A minibinder against a bacterial promiscuous acyl-CoA thioesterase

The starting design is a 63-residue minibinder that lays its β-sheet across a helix of a bacterial promiscuous acyl-CoA thioesterase and pairs its first strand with a strand of the enzyme.

Target sequence: MTKEQVNKKAMSESKSIKTSQVYPQDTNHLHTMFGGILMANVDEIAAITAVKHAGNSVVTASTDSVDFLLPIKNGDILSYEAMVSYTGSSSMEICVQIIIEDVFEGERKLAALSFLTFVALDENGKPVRVPQVYPEDKVEKWFHETAPQRVARRKERRDESKNTIEYLSKIQHIEN

Starting binder: MREYSYARKGNRYFLFIVYDNDKGLSLRVIIYDDDTQSAKTRDFPDLKDPDEIRELAKEIINS

Here is the predicted structure of the unmutated complex.
Amino acid sequence: MTKEQVNKKAMSESKSIKTSQVYPQDTNHLHTMFGGILMANVDEIAAITAVKHAGNSVVTASTDSVDFLLPIKNGDILSYEAMVSYTGSSSMEICVQIIIEDVFEGERKLAALSFLTFVALDENGKPVRVPQVYPEDKVEKWFHETAPQRVARRKERRDESKNTIEYLSKIQHIEN
Amino acid sequence: MREYSYARKGNRYFLFIVYDNDKGLSLRVIIYDDDTQSAKTRDFPDLKDPDEIRELAKEIINS
């Protein structure tokens, strides 16, 4: 393979949006959305964005962080907006904004923010190279340019987890 | 780690998740329509083997 086969894609090319209404079965008795249901929807739109970018099968490598900013209530209209904010060789960081849409006032309120990491896989289940992303607007530039800090924190967290996993394997007789 | 295999037909993306556990073999399909910006999920429990999954995926993509 040569350097001529390294592709670049604008972040806008794989950007994906899903809009849905929050139903009573998605909420607890206080009418706020279950976090598990929210995260399932986040993982789905992130996976869609990842396959659009990579053109290959993908696997969720981690859910890095979730910031819950506003309660999400029964009857709310949500937009899940996903973009690839950063790429390694075979890995993709996906930024998902969860937005409450107020259709009557025309307002959009950021209710949650999440980052996930996916890895692209070839037909044999092995990591495969993905196109590099580049930003085109102010929001894209912000997420893209701040990504190295998030990558560094993810590495640090993984290193800390290794120590805990080693300890638990020894003490609890749990294999990983 | 949730693995998604995928297929594309036009503006529709089909993401496939295979579950193979104590309850048996099953398939979840996420169908994302880029034009309408919507997704729907279909679940297929109690599958016999991987060949049945492949045939089902073909039917779903072409339907």
């Amino acid at each position: 393979m040569t350097k001529e086969q390294v592709n670049k894609k604008a972040m806008s090319e794989s950007k994906s949006i899903k809009t849905s209404q929050v139903y009573p079965q998605d909420t607890n008795h206080l009418h706020t959305m279950f976090g598990g249901i929210l995260m399932a929807n986040v993982d789905e739109i992130a996976a869609i964005t990842a396959v659009k970018h990579a053109g290959n099968s993908v696997v969720t490598a981690s859910t890095d962080s979730v910031d819950f900013l506003l309660p999400i209530k029964n009857g709310d209209i949500l937009s899940y907006e996903a973009m690839v904010s950063y790429t390694g060789s075979s890995s993709m960081e996906i930024c998902v904004q969860i937005i409450i849409e107020d259709v009557f006032e025309g307002e959009r309120k950021l209710a949650a923010l999440s980052f996930l990491t996916f890895v692209a896989l070839d037909e044999n289940g092995k990591p495969v190279r993905v196109p590099q992303v580049y930003p085109e607007d102010k929001v894209e530039k912000w997420f893209h340019e701040t990504a190295p800090q998030r990558v560094a924190r993810r590495k640090e967290r993984r290193d800390e987890s290794k120590n805990t996993i080693e300890y638990l394997s020894k003490i609890q007789h749990i294999e990983n | 780690m949730r693995e998604y295999s995928y297929a594309r037909k036009g503006n529709r993306y089909f993401l496939f998740i295979v579950y193979d556990n104590d309850k048996g073999l099953s398939l979840r399909v996420i169908i994302y329509d880029d034009d309408t910006q919507s997704a729907k999920t279909r679940d297929f429990p109690d599958l016999k083997d991987p060949d049945e999954i492949r045939e089902l995926a073909k039917e779903i993509i072409n339907s």

Binder R2 and Y4 make backbone hydrogen bonds with target T60 and V58, respectively, while Y6 lies against target V51, G55 and N56. Binder L15, I30 and Y32 cover the helix from target E44 to V51. At either end of that patch, binder R2 forms a salt bridge with target D43, and binder D34 with target K52.

All structures and binding outcomes here are computed, not measured. Each step edits the best binder so far, the incumbent. Residues belong to the binder unless marked as the target's.

1. Y4L, L15D, I30Q and D34S go in together. Y4 hydrogen-bonds to target D43 and rests against target A47, V58 and F118; L15 covers target A47, I48 and V51; I30 meets target E44; and D34 pairs with target K52. The predicted interface is far less stable, and the edits are dropped. The variant cannot be placed reliably, but burying aspartate against a nonpolar helix face is one likely cost.

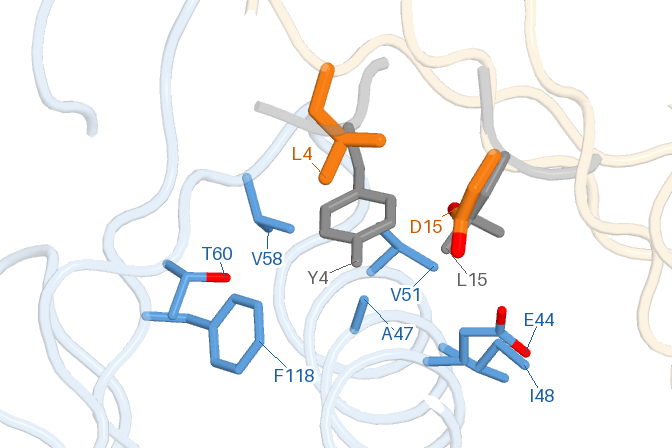
Y4L and L15D overlaid on the earlier pose, with old side chains gray, new ones orange and target residues, including A47, I48, V51 and F118, blue. Here and below, any dashes link polar atoms that lie close in one sampled model; some don't hold up in repeat predictions, and the text doesn't count them.

2. M1G removes a side chain lying on target V59, and A39Q lengthens a fourth-strand residue that just reaches target K18. Of incumbent and variant, the better predicted binder is the variant, so both edits carry forward. G1 only grazes target V59 and T60, but Q39 hydrogen-bonds to target K18 and E44. R2 now pairs with target E44, and I30 reaches target I48. An amide, both donor and acceptor, plausibly suits these opposite charges, though neither edit is tested alone.

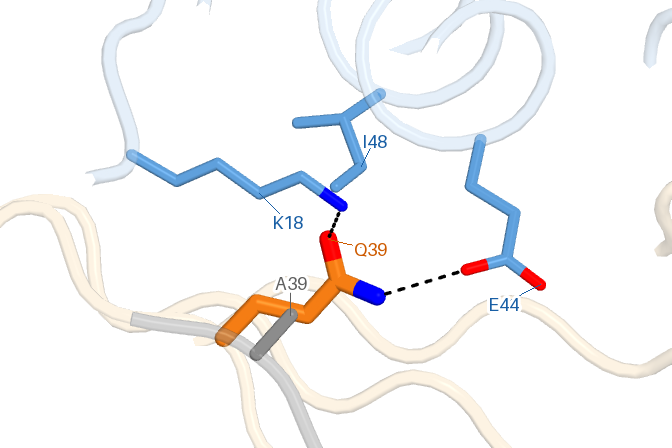
A39Q beside target K18, E44 and I48.

3. Y13F and D34M alter the ring and the acid that meet target K52. R28K changes an arginine now paired with target E44, and I30Y enlarges a residue on target E44 and I48. The variant is predicted to lose much of its affinity, and the incumbent stays. No dependable pose emerges; crowding at position 30 or the missing acid could contribute.

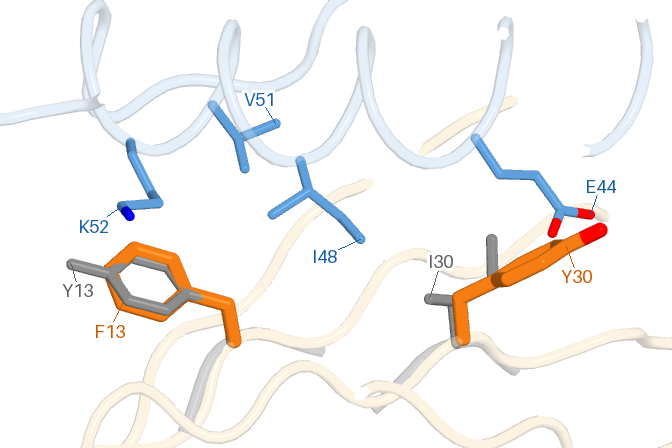
I30Y and Y13F overlaid on the earlier pose, near target E44, I48 and K52.

4. Y4S removes the ring lying against target A47, V58 and F118, and Q39M replaces the amide linking target K18 and E44. The prediction would seem to leave affinity far lower. S4 hydrogen-bonds to the backbone of target V58 but misses target D43, and M39 touches target K18, E44 and I45 without hydrogen bonding. R2 also lets go of target E44 and T60, suggesting that the edge of the sheet loosens.

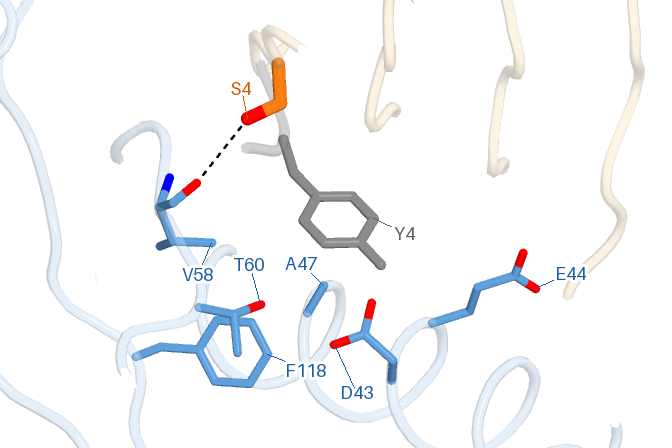
Y4S among target D43, A47, V58 and F118.

5. R2Q and R28N neutralize the arginines paired with target E44. Y4V and Y6N take away first-strand rings resting on target F118 and V51, respectively. The modelled interface is much less stable, with no trustworthy placement. Giving up charge pairing and aromatic surface together probably leaves too little to hold the sheet down.

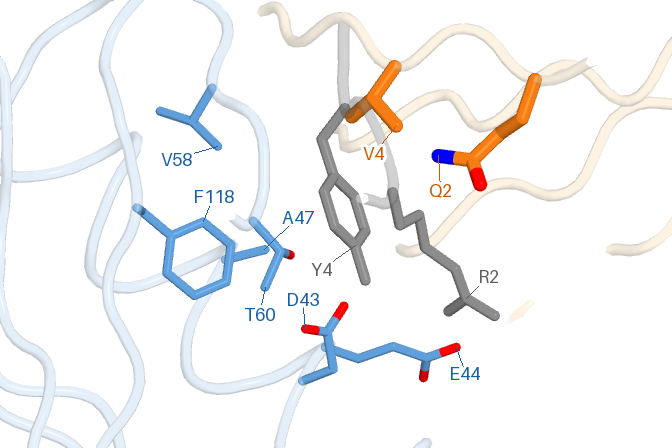
Y4V and R2Q overlaid on the earlier pose, near target D43, E44, T60 and F118.

6. The edits are R2V, E3W, Y4K and I30H. R2 engages target E44 and T60, E3 leans on target L121, Y4 sits by target A47 and F118, and I30 covers target E44 and I48. Of the two designs, the incumbent is by far the better predicted binder. The variant's pose is uncertain, though lysine seems a poor substitute for a ring in largely nonpolar surroundings.

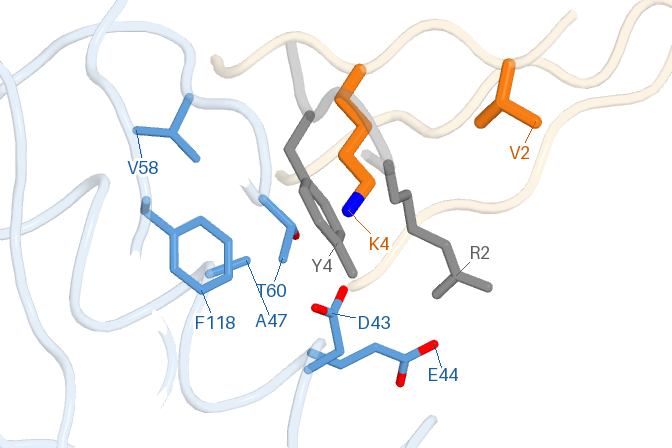
Y4K and R2V overlaid on the earlier pose, near target D43, E44, V58 and T60.

7. G1S changes a residue skimming target V59 and T60, Y4K replaces the tyrosine bonded to target D43, and Y13H and D34A alter the partners of target K52. The variant loses a great deal of computed affinity and has no settled pose. Lysine could in principle pair with target D43, but any such gain apparently fails to cover the losses.

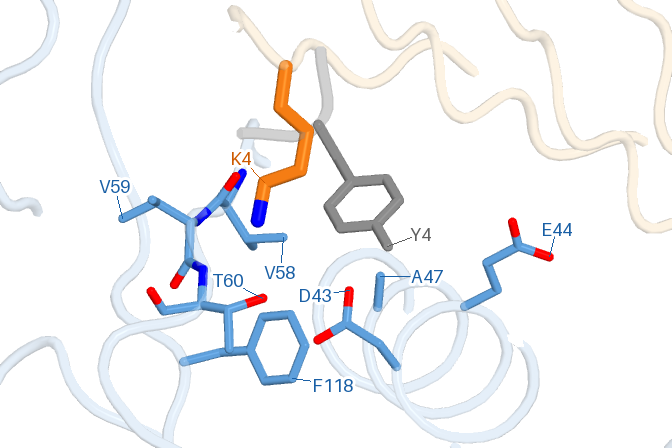
Y4K overlaid on the earlier pose, among target D43, A47, V58 and F118.

8. E3T shortens the residue against target L121, and Y13W enlarges the ring on target K52. It would seem that the pair leaves predicted affinity much lower. Tryptophan may fit poorly where tyrosine lies along the lysine, but there are no reliable contacts to explain the result.

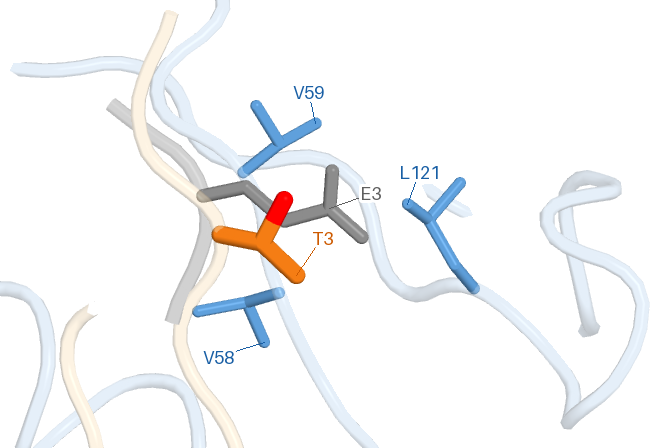
E3T beside target V58, V59 and L121.

9. E3Q, Y4R, Y13R and I30D change the charge at positions touching target L121, F118, K52 and E44, respectively. The resulting interface is expected to be far less stable. No convincing pose is found. In the incumbent's arrangement, R13 would face target K52 and D30 target E44, so repulsion between like charges is a reasonable suspect.

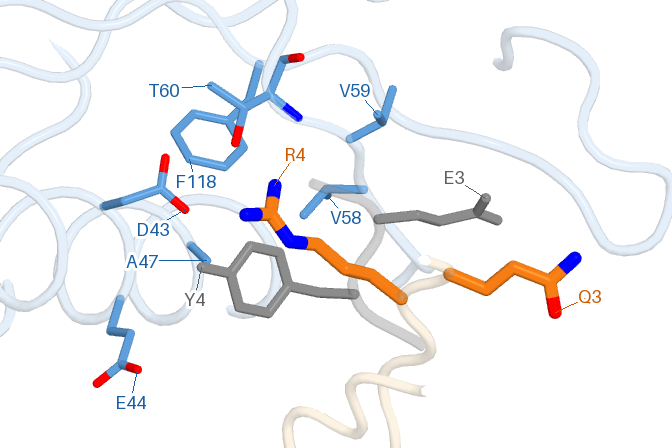
Y4R and E3Q overlaid on the earlier pose, near target D43, V58, V59 and F118.

10. R2Y and R28Y put rings in place of the arginines that form salt bridges with target E44. Between variant and incumbent, the prediction strongly prefers the incumbent. Although the new contacts are undetermined, this suggests that the acidic end of the target helix needs positive partners. It does not say which arginine matters more.

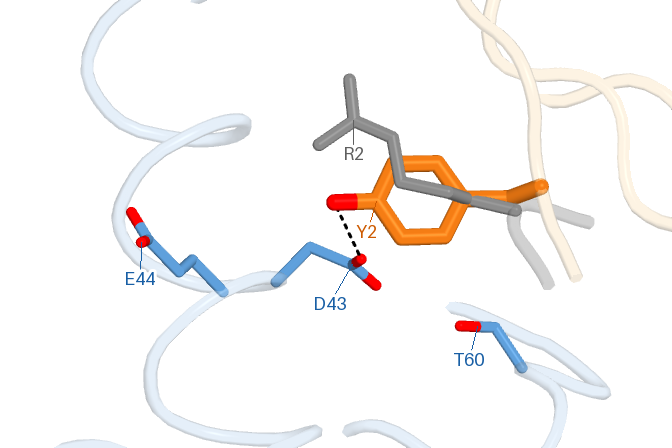
R2Y beside target D43, E44 and T60.

11. G1M restores methionine near target V59, Y4R replaces the ring on target F118, Q37F alters a neighbor of target I17, and Q39L removes the amide bonded to target K18 and E44. The variant's modelled affinity falls sharply, and its position is unresolved. Losing both the ring and the amide could account for that.

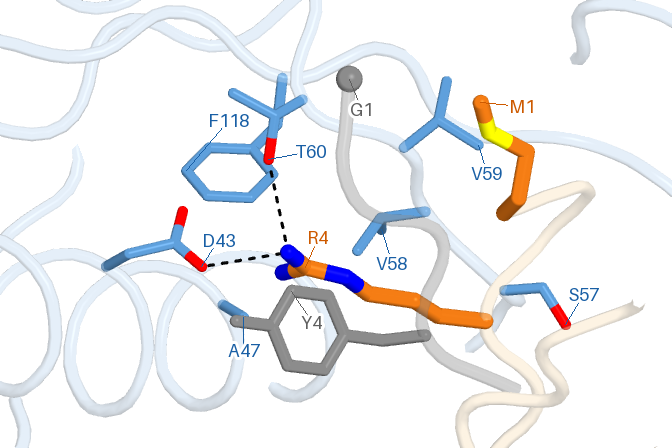
Y4R and G1M near target D43, V58, V59 and F118.

12. Y6F takes the hydroxyl from the ring against target V51, G55 and N56, and D34G removes the loop acid paired with target K52. These edits appear to leave computed affinity far lower, with no credible pose. The missing salt bridge and a floppier loop offer an explanation, though the hydroxyl may matter too.

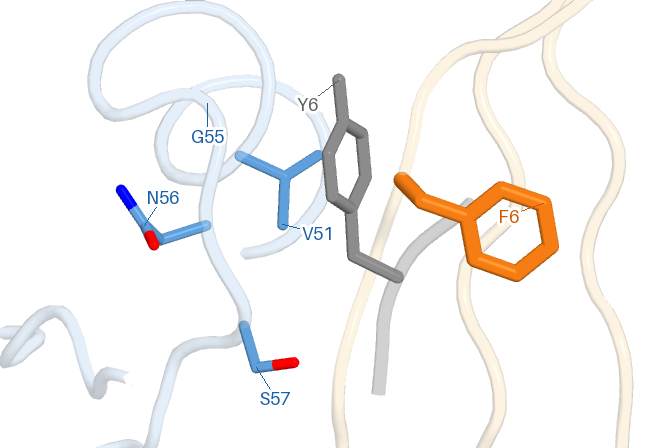
Y6F overlaid on the earlier pose, beside target V51, G55 and N56.

13. Y6Q replaces that same ring on target V51, G55 and N56, while Q39L puts a hydrocarbon where glutamine bonds to target K18 and E44. The predicted interface is less stable, so the incumbent remains. Q6 loses target G55, and L39 merely rests against target K18. R2 and R28 both release target E44, and I30 leaves target I48, hinting that Q39 helps organize this patch.

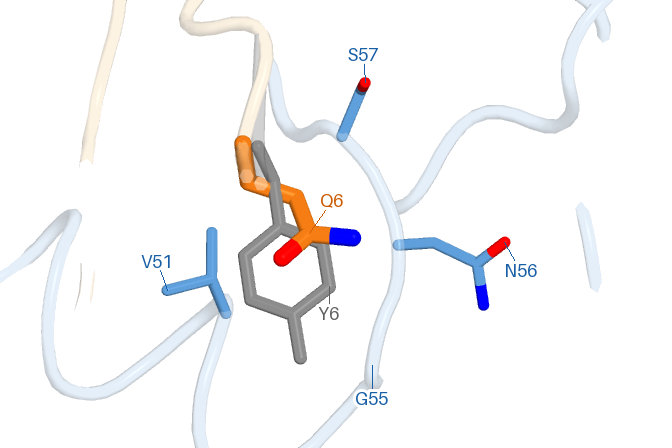
Y6Q beside target V51, G55, N56 and S57.

14. E3L, S5Y, V18I and T41S arrive together. E3 lies on target L121, S5 and T41 brush target S57 and E44, respectively, and V18 has no lasting target contact. Of the two designs, the variant is the better predicted binder, and all four edits carry forward. L3 settles on target V59, while the other edited positions stay peripheral. Y6 gains a backbone hydrogen bond to target S57, and Q39 reaches target I48. The first strand may be better seated, but no single edit can take the credit.

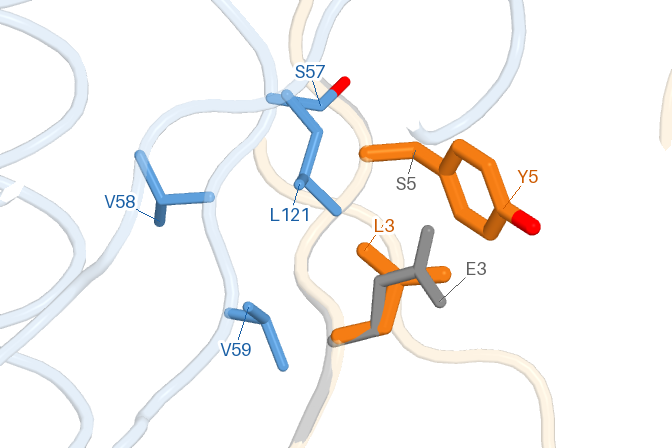
E3L and S5Y along target S57, V58, V59 and L121.

15. L3K puts a charge where leucine touches target V59, and L56F changes a helix residue with no persistent target contact. The variant roughly keeps its predicted affinity and is not adopted. K3 lies against target L121 instead, and F56 stays off the interface. Position 3 seems tolerant, perhaps because lysine's long stem also supplies nonpolar contact.

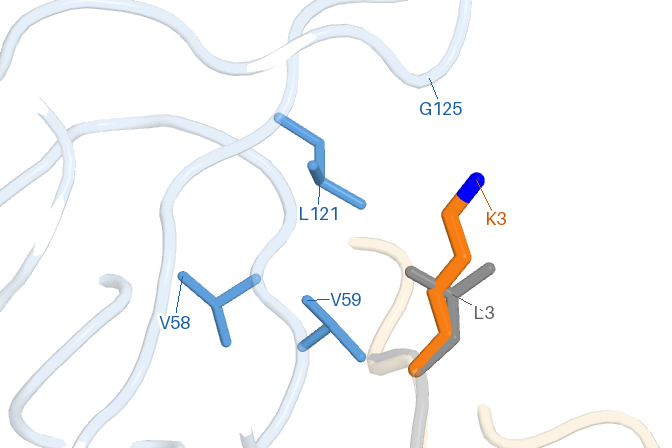
L3K near target V58, V59, L121 and G125.

16. Y5S restores serine at a glancing contact with target S57, and Q39E turns the amide between target K18 and E44 into an acid. Modelled affinity would seem to end up far lower. S5 still skims target S57. E39 forms a salt bridge with target K18 but sits close to target E44, and the backbone bond from Y6 to target S57 disappears, as does packing of Y4 on target D43 and I30 on target I48. Repulsion between the acids plausibly outweighs the new bridge, although Y5S may contribute.

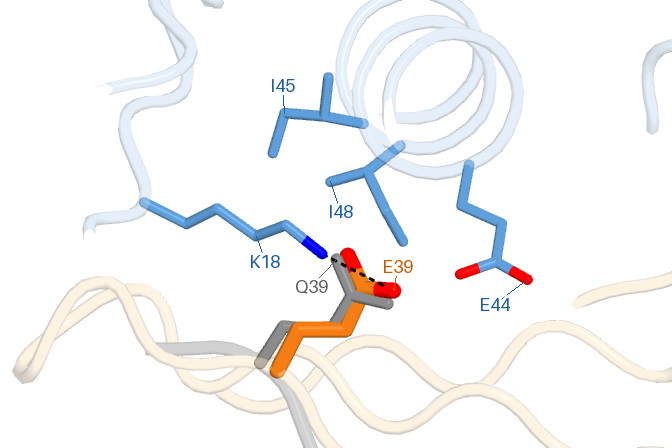
Q39E among target K18, E44, I45 and I48.

17. Y4A and L15V shrink residues that meet over target A47, R28Y removes a charged partner of target E44, and Q37R changes a light contact with target I17 and K18. The computed interface is much less stable, and no firm pose results. The smaller side chains would probably leave a gap over the target helix.

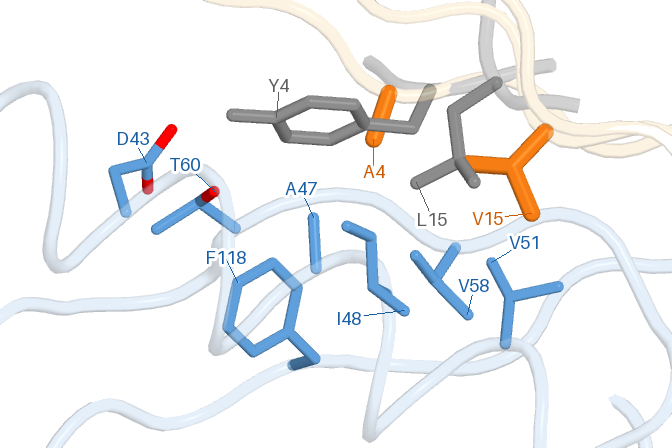
Y4A and L15V against target A47, I48, V51 and F118.

18. Y13F trims the hydroxyl from the ring on target K52, and R28Q neutralizes an arginine paired with target E44. The better predicted binder of the two is the incumbent, by a wide margin. The variant has no reliable placement. Loss of the salt bridge is a plausible cause, but Y13F is never tested without an edit to R28.

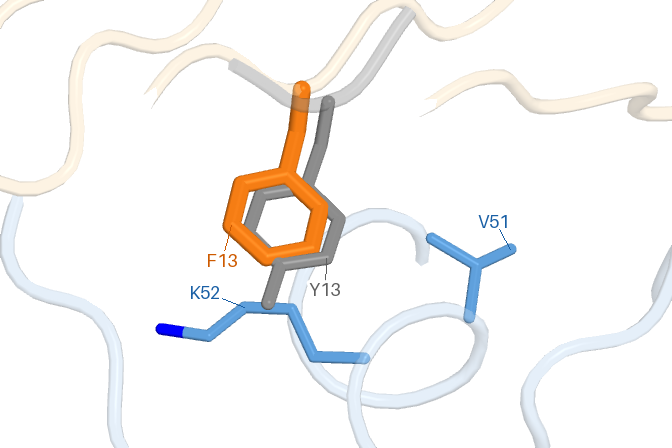
Y13F beside target V51 and K52.

19. Y13E puts an acid where the ring meets target K52, and R28E reverses the charge facing target E44. The variant is predicted to lose affinity heavily and is discarded. Its contacts cannot be assigned, but E28 would likely repel target E44, and any attraction between E13 and target K52 seems insufficient to compensate.

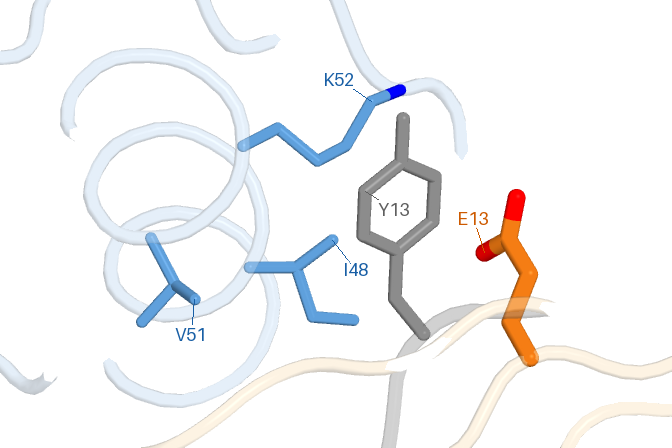
Y13E near target I48, V51 and K52.

The best design overall comes from step 14. It carries M1G, E3L, S5Y, V18I, A39Q and T41S, has a confidently modelled interface, and is predicted to bind far better than the start.

Final binder: GRLYYYARKGNRYFLFIIYDNDKGLSLRVIIYDDDTQSQKSRDFPDLKDPDEIRELAKEIINS

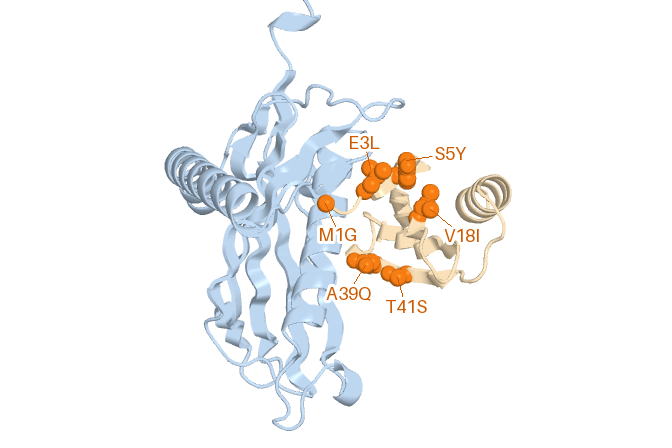
The whole final complex, with the target pale blue, the binder pale orange and side chains that differ from the start as orange spheres.

The predictions favor a binder that pairs its backbone with target S57, V58 and T60 and covers the neighboring helix with large aromatic and aliphatic side chains. Tyrosine suits position 4, offering a ring to target A47, V58 and F118 and a hydrogen bond to target D43. Y6, L15, I30 and Y32 complete the cover over target I48 and V51, though Y32 is never varied.

Around that center, they favor matched polar partners: arginines at 2 and 28 for target E44, Y13 and D34 for target K52, and a neutral glutamine at 39 between target K18 and E44. Position 3 appears to accept either leucine or lysine.

They disfavor shrinking or charging the central side chains, removing the flanking salt bridges, placing an acid near target E44, and trading the amide at 39 for a nonpolar group. Since every step combines edits, each of these preferences is an inference from the pattern across variants.